# Nanobody replacements against an Algoriphagus 2'-5' RNA ligase

Target, 2'-5' RNA ligase from Algoriphagus: MKNMQKYFLAILPPQEFLEKVEELKLHLREKFNVKYALKSPAHVTVKMPFSYDEHKEEKLASMLQDFCSNKSTFGMRVKGVDTFGKRVIFLDIKAEQDLYTFQSDLKKFLKTQVHLPDELSDRNYHPHMTVAFKDLKRQIFEAVFQEVKEAKLESEFQVSELTLLKRLDGKWSPHMNFLLKN

Starting nanobody, numbered sequentially along the chain: EVQLVESGGGLVQAGDSLRLSCTASGRTSNLRAMAWFRQAPGKEREFVSVIWLSIRLGDYADSVRGRFSISADSAKNTVYLQMNSLKPEDTAVYYCAVQTKSGRGDVLGPDGYTHWGQGTQVTVSS

The predicted pose of the binder on its target:
């Protein structure tokens, strides 16, 4: 009997920066009642949400760890603020080729070995760290955008883990981590 | 190079619905946004709707919000514009446009788009 659950794969920033981004999101809730981004920790998605049988979760985890064991760590820089129109505000990722190669390899691995098809979003990858969306009303957009810009959040770090997040009780929680090589 | 082909236009009466399709072919990876614009005779080309492909989120011009919806089919590299409650004012040639990863500019204006389809005529009679 299948028990389909929702998952996605992401890179989480180091705890120190993660806490700074979460603090900004809590501030946006307090000041503007913009709070939908609090349903997940700060992250950069590398595989969009997918359904998977929870009974096969350990096999999925083993396959993901095997994939990651063959991938070198790489740098990532979070700097600047950008938007998708007036619908989403995000911290920009100054991504180098290593991130795009990692995402492309993961996409191929998931399609061929895990039988998870690539989605349109996976084929048109734009790395970003969302701080406001869905409940971001147009009339407050500019004020929220300026608040996020004034926070001047930035970080540079080595990506050493891939995180599997799981949807539980309407929120996304870190569930499993997979170590990259070196 | 990306090629865009629109379909689904036609002549309908006010209150009717139409569904436009835009299929992208050629170099269809790393597209940032796909959009619909329209141009009525004697008027400037105007924004109708956009979808950001990386997040599959759409947005609309105020004149069509609530009546039109944009969606995408990842298997077919196709974007749809469902047009409900059509009015004579919606009469125009509808163009599909794409912004590639290297594209710049506001996705709500035509200058933000690098590739365009040839358009499909929508005519709404009263």
């Amino acid at each position: 009997m299948k028990n389909m659950q929702k998952y996605f794969l992401a890179i989480l920033p180091p705890q120190e920066f993660l806490e700074k981004v979460e603090e900004l999101k809590l501030h946006l809730r307090e000041k503007f009642n913009v709070k939908y981004a609090l349903k997940s920790p700060a992250h950069v998605t590398v595989k969009m949400p997918f359904s998977y049988d929870e009974h096969k979760e350990e096999k999925l985890a083993s396959m993901l760890q095997d994939f990651c064991s063959n991938k070198s760590t790489f740098g990532m820089r979070v700097k600047g603020v950008d938007t998708f129109g007036k619908r989403v505000i995000f911290l920009d990722i100054k991504a180098e080729q290593d991130l795009y190669t990692f995402q492309s390899d993961l996409k191929k691995f998931l399609k061929t070995q895990v039988h998870l098809p690539d989605e349109l979003s996976d084929r048109n990858y734009h790395p970003h760290m969302t701080v406001a969306f869905k409940d971001l009303k147009r009339q407050i957009f500019e004020a929220v955008f300026q608040e996020v810009k004034e926070a001047k959040l930035e970080s540079e770090f080595q990506v050493s883990e891939l995180t599997l997040l799981k949807r539980l009780d309407g929120k996304w929680s870190p569930h499993m981590n997979f170590l990259l090589k070196n | 190079e990306v090629q865009l082909v629109e379909s689904g236009g036609g002549l309908v009466q006010a209150g009717d619905s139409l569904r436009l399709s835009c299929t992208a072919s050629g170099r269809t990876s790393n597209l940032r946004a796909m959009a619909w614009f329209r141009q009525a005779p004697g008027k400037e080309r105007e924004f109708v709707s956009v979808i950001w492909l990386s997040i599959r989120l759409g947005d609309y011009a105020d004149s069509v919000r609530g009546r039109f919806s944009i969606s995408a089919d990842s298997a077919k590299n196709t974007v749809y514009l469902q047009m409900n409650s059509l009015k004579p004012e919606d009469t125009a040639v509808y163009y599909c446009a794409v912004q590639t990863k290297s594209g710049r500019g506001d996705v709500l204006g035509p200058d933000g788009y690098t590739h365009w389809g040839q358009g499909t005529q929508v005519t709404v009679s009263s």

Every structure and binding outcome here is computed rather than measured.

## Leu57Trp

The binder's Leu57, in CDR2, rests against target Arg87. Does Leu57Trp weaken the interaction?

Prediction: Yes, it is weaker than with the starting design, which remains the baseline. Tryptophan also reaches target Val88, Phe133 and Lys134, but the binder loses backbone hydrogen bonds to Ser121 and Arg87. The bulky ring may displace its own loop.

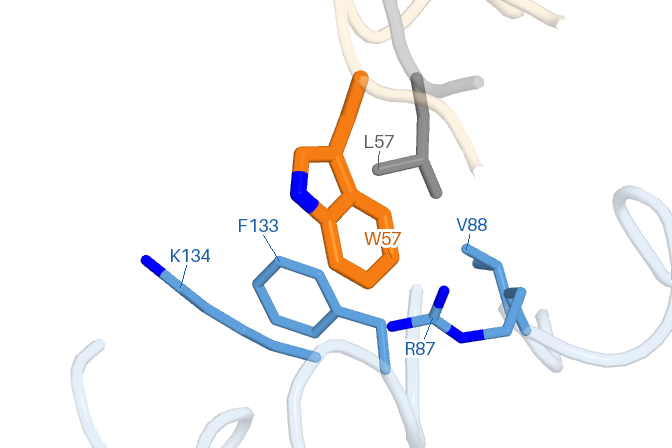
Leu57Trp with target Arg87, Val88, Phe133 and Lys134, showing the old side chain in gray, the new in orange and the target's residues in blue. Throughout, dashed lines are the polar contacts of just the one model drawn; the text counts only contacts that most of the models share.

## Leu108Tyr

The binder's Leu108, in CDR3, makes no lasting target contact. Does the Leu108Tyr variant bind less or more avidly than the baseline?

Prediction: More avidly, and it becomes the baseline. Tyrosine lies against target Gly85 and hydrogen-bonds to the Lys86 backbone. Glycine leaves the main chain exposed, which probably suits a flat ring with a polar tip.

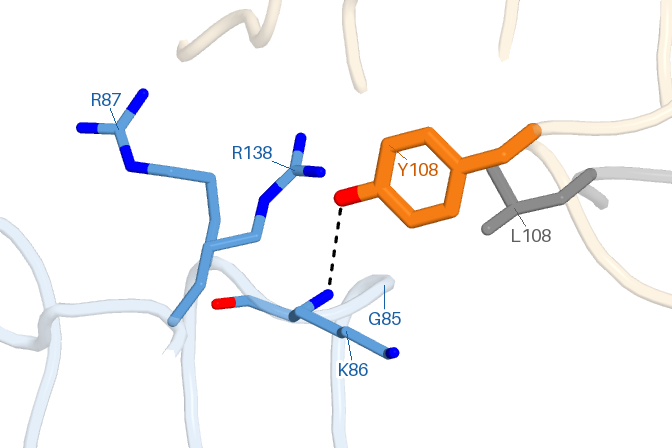
Leu108Tyr with target Gly85, Lys86, Arg87 and Arg138.

## Tyr108Ser

The binder's Tyr108 now engages target Gly85 and Lys86. Does Tyr108Ser cost us anything in binding?

Prediction: Yes, binding weakens, so tyrosine stays. Serine makes no steady contact with the target. It retains a hydroxyl, but is presumably too short to deliver it to the Lys86 backbone.

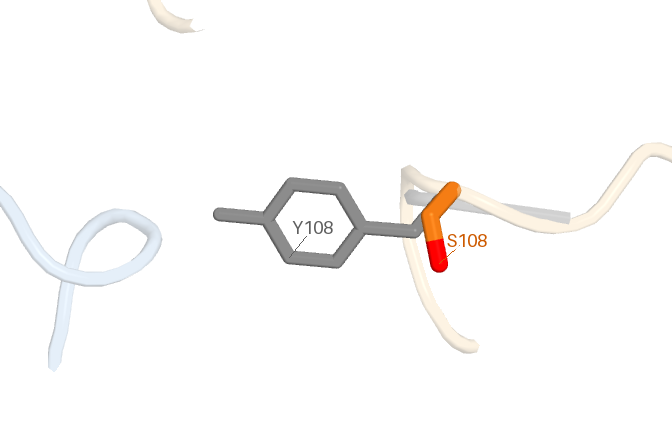
Tyr108Ser, with the old binder laid onto the new pose and no target residue near enough to draw.

## Tyr108Arg

Another replacement takes the same binder tyrosine away from target Gly85 and Lys86. How does Tyr108Arg affect the bound state?

Prediction: It is greatly destabilised, and the baseline stands. Arginine keeps neither contact and puts a positive charge near target Arg138. Repulsion probably compounds the loss.

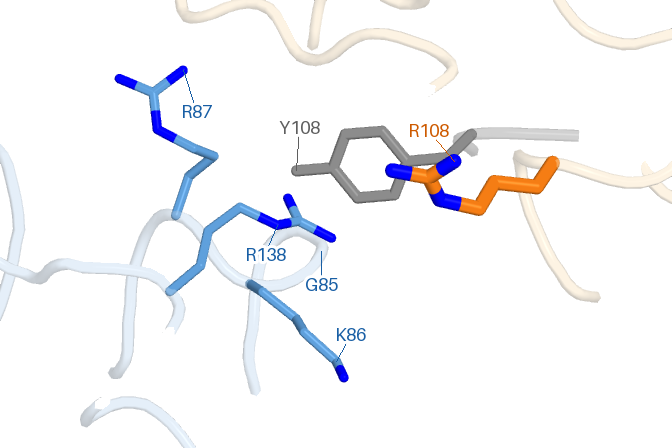
Tyr108Arg with target Gly85, Lys86, Arg87 and Arg138.

## Asp59Phe

The binder's Asp59, in CDR2, leans on target Arg87 and forms a salt bridge with Arg138. If we make Asp59Phe, do we lose affinity?

Prediction: Yes, affinity falls sharply, so aspartate stays. No reliable bound arrangement emerges, leaving the new contacts unknown. A plausible cause is the loss of a negative charge beside two target arginines.

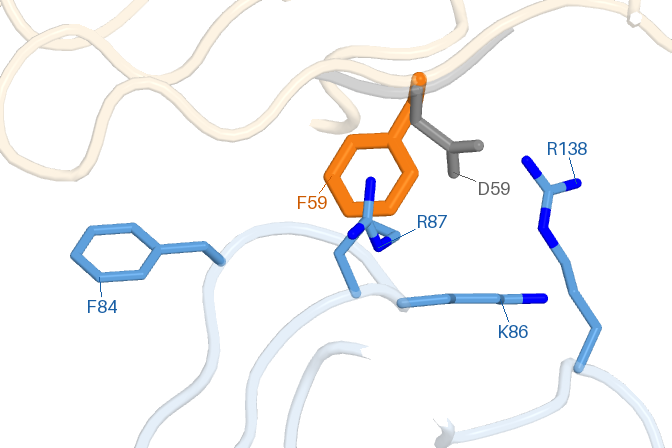
Asp59Phe laid onto the earlier design's pose, with target Phe84, Lys86, Arg87 and Arg138.

## Leu31His

The binder's Leu31, in CDR1, nestles against target Asn124 and hydrogen-bonds to it through its own backbone. Would the binder bind better or worse after Leu31His?

Prediction: Worse, so leucine is retained. Histidine only grazes Asn124, and the binder's Thr28 and Asn30 also lose their backbone hydrogen bonds to it. Leucine may hold CDR1 in a shape that the more polar ring cannot support.

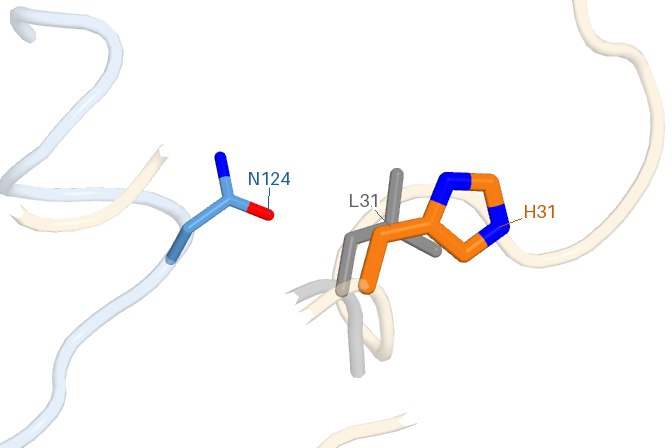
Leu31His with target Asn124.

## Arg56Glu

The binder's Arg56, in CDR2, touches target Met48 and Ser121 and forms a salt bridge with Glu119. Does Arg56Glu weaken the interaction?

Prediction: No, it is essentially unaffected, and the baseline keeps arginine. Glutamate sits near the like-charged Glu119, but hydrogen-bonds to both the side chain and backbone of Ser121. These bonds may compensate, which suggests the salt bridge is replaceable.

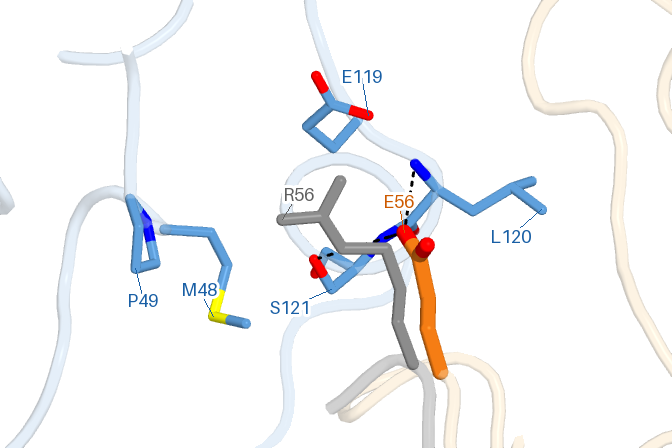
Arg56Glu with target Met48, Pro49, Glu119, Leu120 and Ser121.

## Ile55Phe

The binder's Ile55, in CDR2, sits against target Phe84. Does the Ile55Phe variant bind less or more avidly than the baseline?

Prediction: Much less avidly, so isoleucine stays. The ring adds contacts with target Val88, His128 and Phe133, yet CDR1 loses several with Asn124. Making room for the larger side chain may shift the binder at the expense of contacts elsewhere.

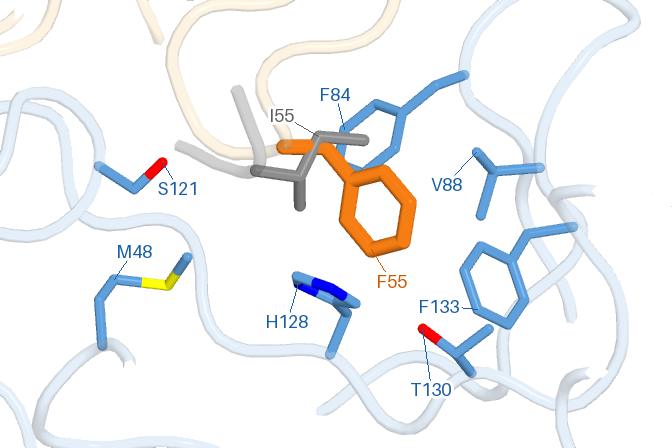
Ile55Phe with surrounding target residues, including Phe84, Val88, His128 and Phe133.

## Arg32Tyr

The binder's Arg32, in CDR1, hydrogen-bonds to the backbone of target Thr83. Does Arg32Tyr cost us anything in binding?

Prediction: No, it brings a large gain and becomes the baseline. Tyrosine settles against target Phe84 and His126, whose rings probably favor an aromatic partner over a flexible, charged one. In the binder's CDR3, Lys101 also gains a hydrogen bond to the target's Asn124 backbone, and Arg104 a salt bridge with target Asp82.

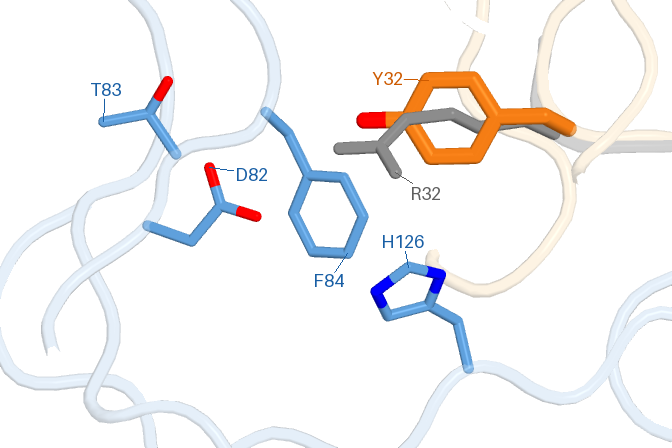
Arg32Tyr with target Asp82, Thr83, Phe84 and His126.

## Gly58Pro

The backbone of the binder's Gly58, in CDR2, hydrogen-bonds to target Arg87. How does Gly58Pro affect the bound state?

Prediction: It is destabilised, so glycine stays. The hydrogen bond survives, and the contacts do not explain the decline. Proline allows far fewer backbone angles than glycine and may strain the loop.

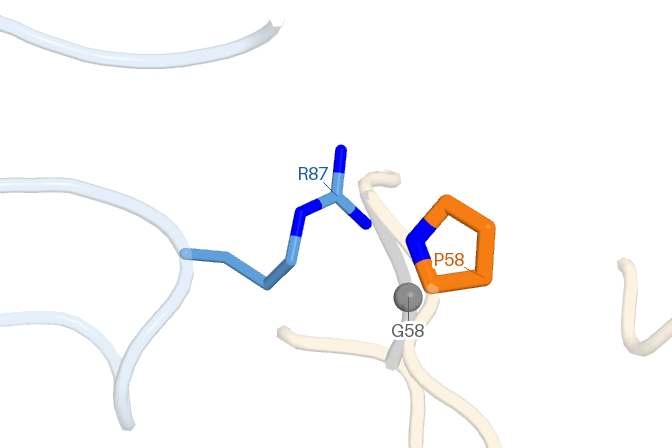
Gly58Pro with target Arg87.

## Thr100Pro

The binder's Thr100, in CDR3, has no sustained contact with the target. If we make Thr100Pro, do we lose affinity?

Prediction: No, we gain it, and this variant becomes the baseline. Proline makes no steady contact either. Elsewhere, binder Arg56 gains contact with target Met48, while binder Lys101 lets go of Asn124. These shifts offer no clear explanation, though proline may stiffen CDR3 in a useful shape.

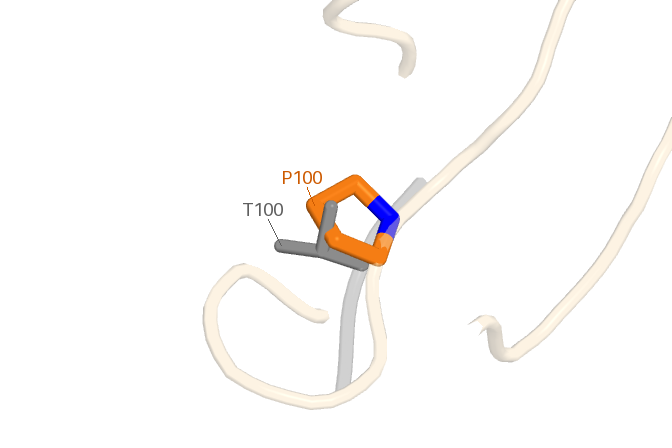
Thr100Pro, with no target residue near enough to draw.

## Leu53Phe

The binder's Leu53, in CDR2, lies against target Asn124. Would the binder bind better or worse after Leu53Phe?

Prediction: Neither, it should be similar, and leucine is kept. Phenylalanine touches target Leu120 as well as Asn124, while the binder's Thr28 and Leu31 each lose a contact with Asn124. The gains and losses may roughly cancel.

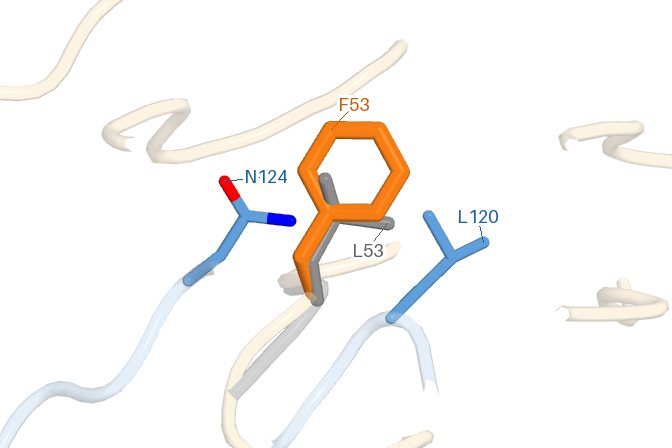
Leu53Phe with target Leu120 and Asn124.

## Ile55Val

The binder's Ile55 still rests on target Phe84. Does Ile55Val weaken the interaction?

Prediction: Yes, it does, so the baseline stands. Valine still meets Phe84, but the binder's Arg56 and Leu57 lose contact with target Met48 and Arg87, respectively. Since both a smaller and a larger side chain fare worse, isoleucine seems to have the size that seats this loop.

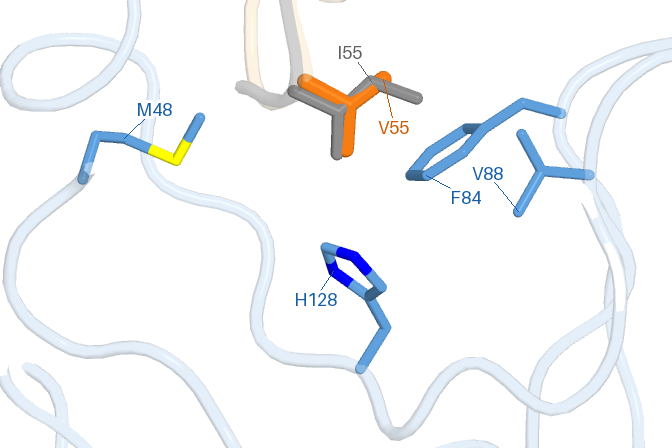
Ile55Val with target Met48, Phe84, Val88 and His128.

## Asp59Asn

The binder's Asp59 still touches target Arg87 and pairs with Arg138. Does the Asp59Asn variant bind less or more avidly than the baseline?

Prediction: Far less avidly, so aspartate remains. As with phenylalanine, the complex cannot be modelled with confidence. Asparagine is nearly the same size as aspartate but neutral, which points to the negative charge as the feature that matters.

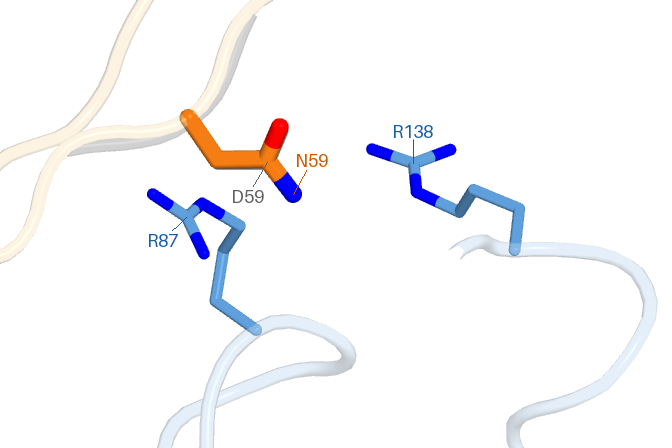
Asp59Asn laid onto the earlier design's pose, with target Arg87 and Arg138.

## Tyr108Phe

The binder's Tyr108 covers target Gly85 and hydrogen-bonds to the Lys86 backbone. Does Tyr108Phe cost us anything in binding?

Prediction: Yes, a great deal, so tyrosine stays. Without the hydroxyl, the hydrogen bond disappears and the ring only brushes Gly85. Taken with the serine and arginine variants, this suggests the site needs both a hydroxyl and a ring to position it.

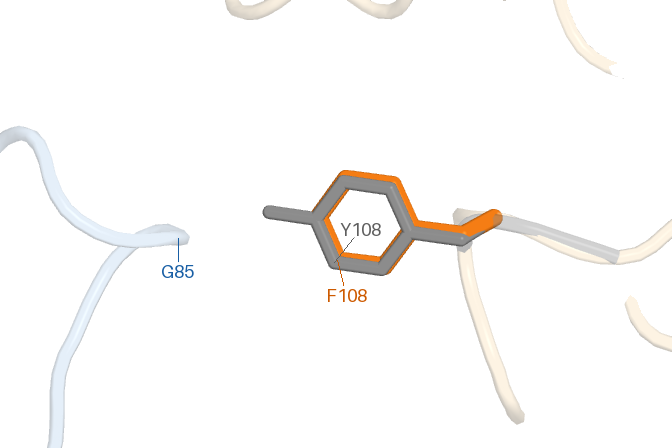
Tyr108Phe, with the old binder laid onto the new pose and target Gly85 drawn.

## The resulting design

The best design carries Arg32Tyr, Thr100Pro and Leu108Tyr, and is predicted to bind far better than the starting nanobody, with a confidently modelled interface.

Its sequence: EVQLVESGGGLVQAGDSLRLSCTASGRTSNLYAMAWFRQAPGKEREFVSVIWLSIRLGDYADSVRGRFSISADSAKNTVYLQMNSLKPEDTAVYYCAVQPKSGRGDVYGPDGYTHWGQGTQVTVSS

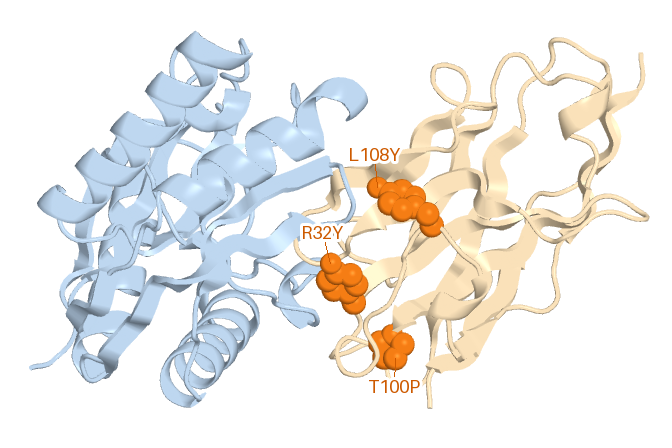
The whole final complex, with the target pale blue, the binder pale orange and the side chains that differ from the start as orange spheres.

## What this target wants from a binder

The predictions favor a negatively charged aspartate at binder position 59, facing target Arg87 and Arg138. They favor tyrosine at 32, against target Phe84 and His126, and at 108, where the ring covers target Gly85 and the hydroxyl reaches the Lys86 backbone.

Medium-sized aliphatic side chains do best among those tried at binder positions 31, 55 and 57: leucine by target Asn124, isoleucine on Phe84 and leucine by Arg87. Glycine is preferred at binder position 58 and proline at 100, possibly for loop shape. Positions 53 and 56 are more forgiving, tolerating phenylalanine and glutamate, respectively.

The models argue against neutralising binder position 59, removing the hydroxyl at 108 or placing a positive charge there near target Arg138. They also disfavor large rings at binder positions 55 and 57, which touch more of the target yet weaken predicted binding.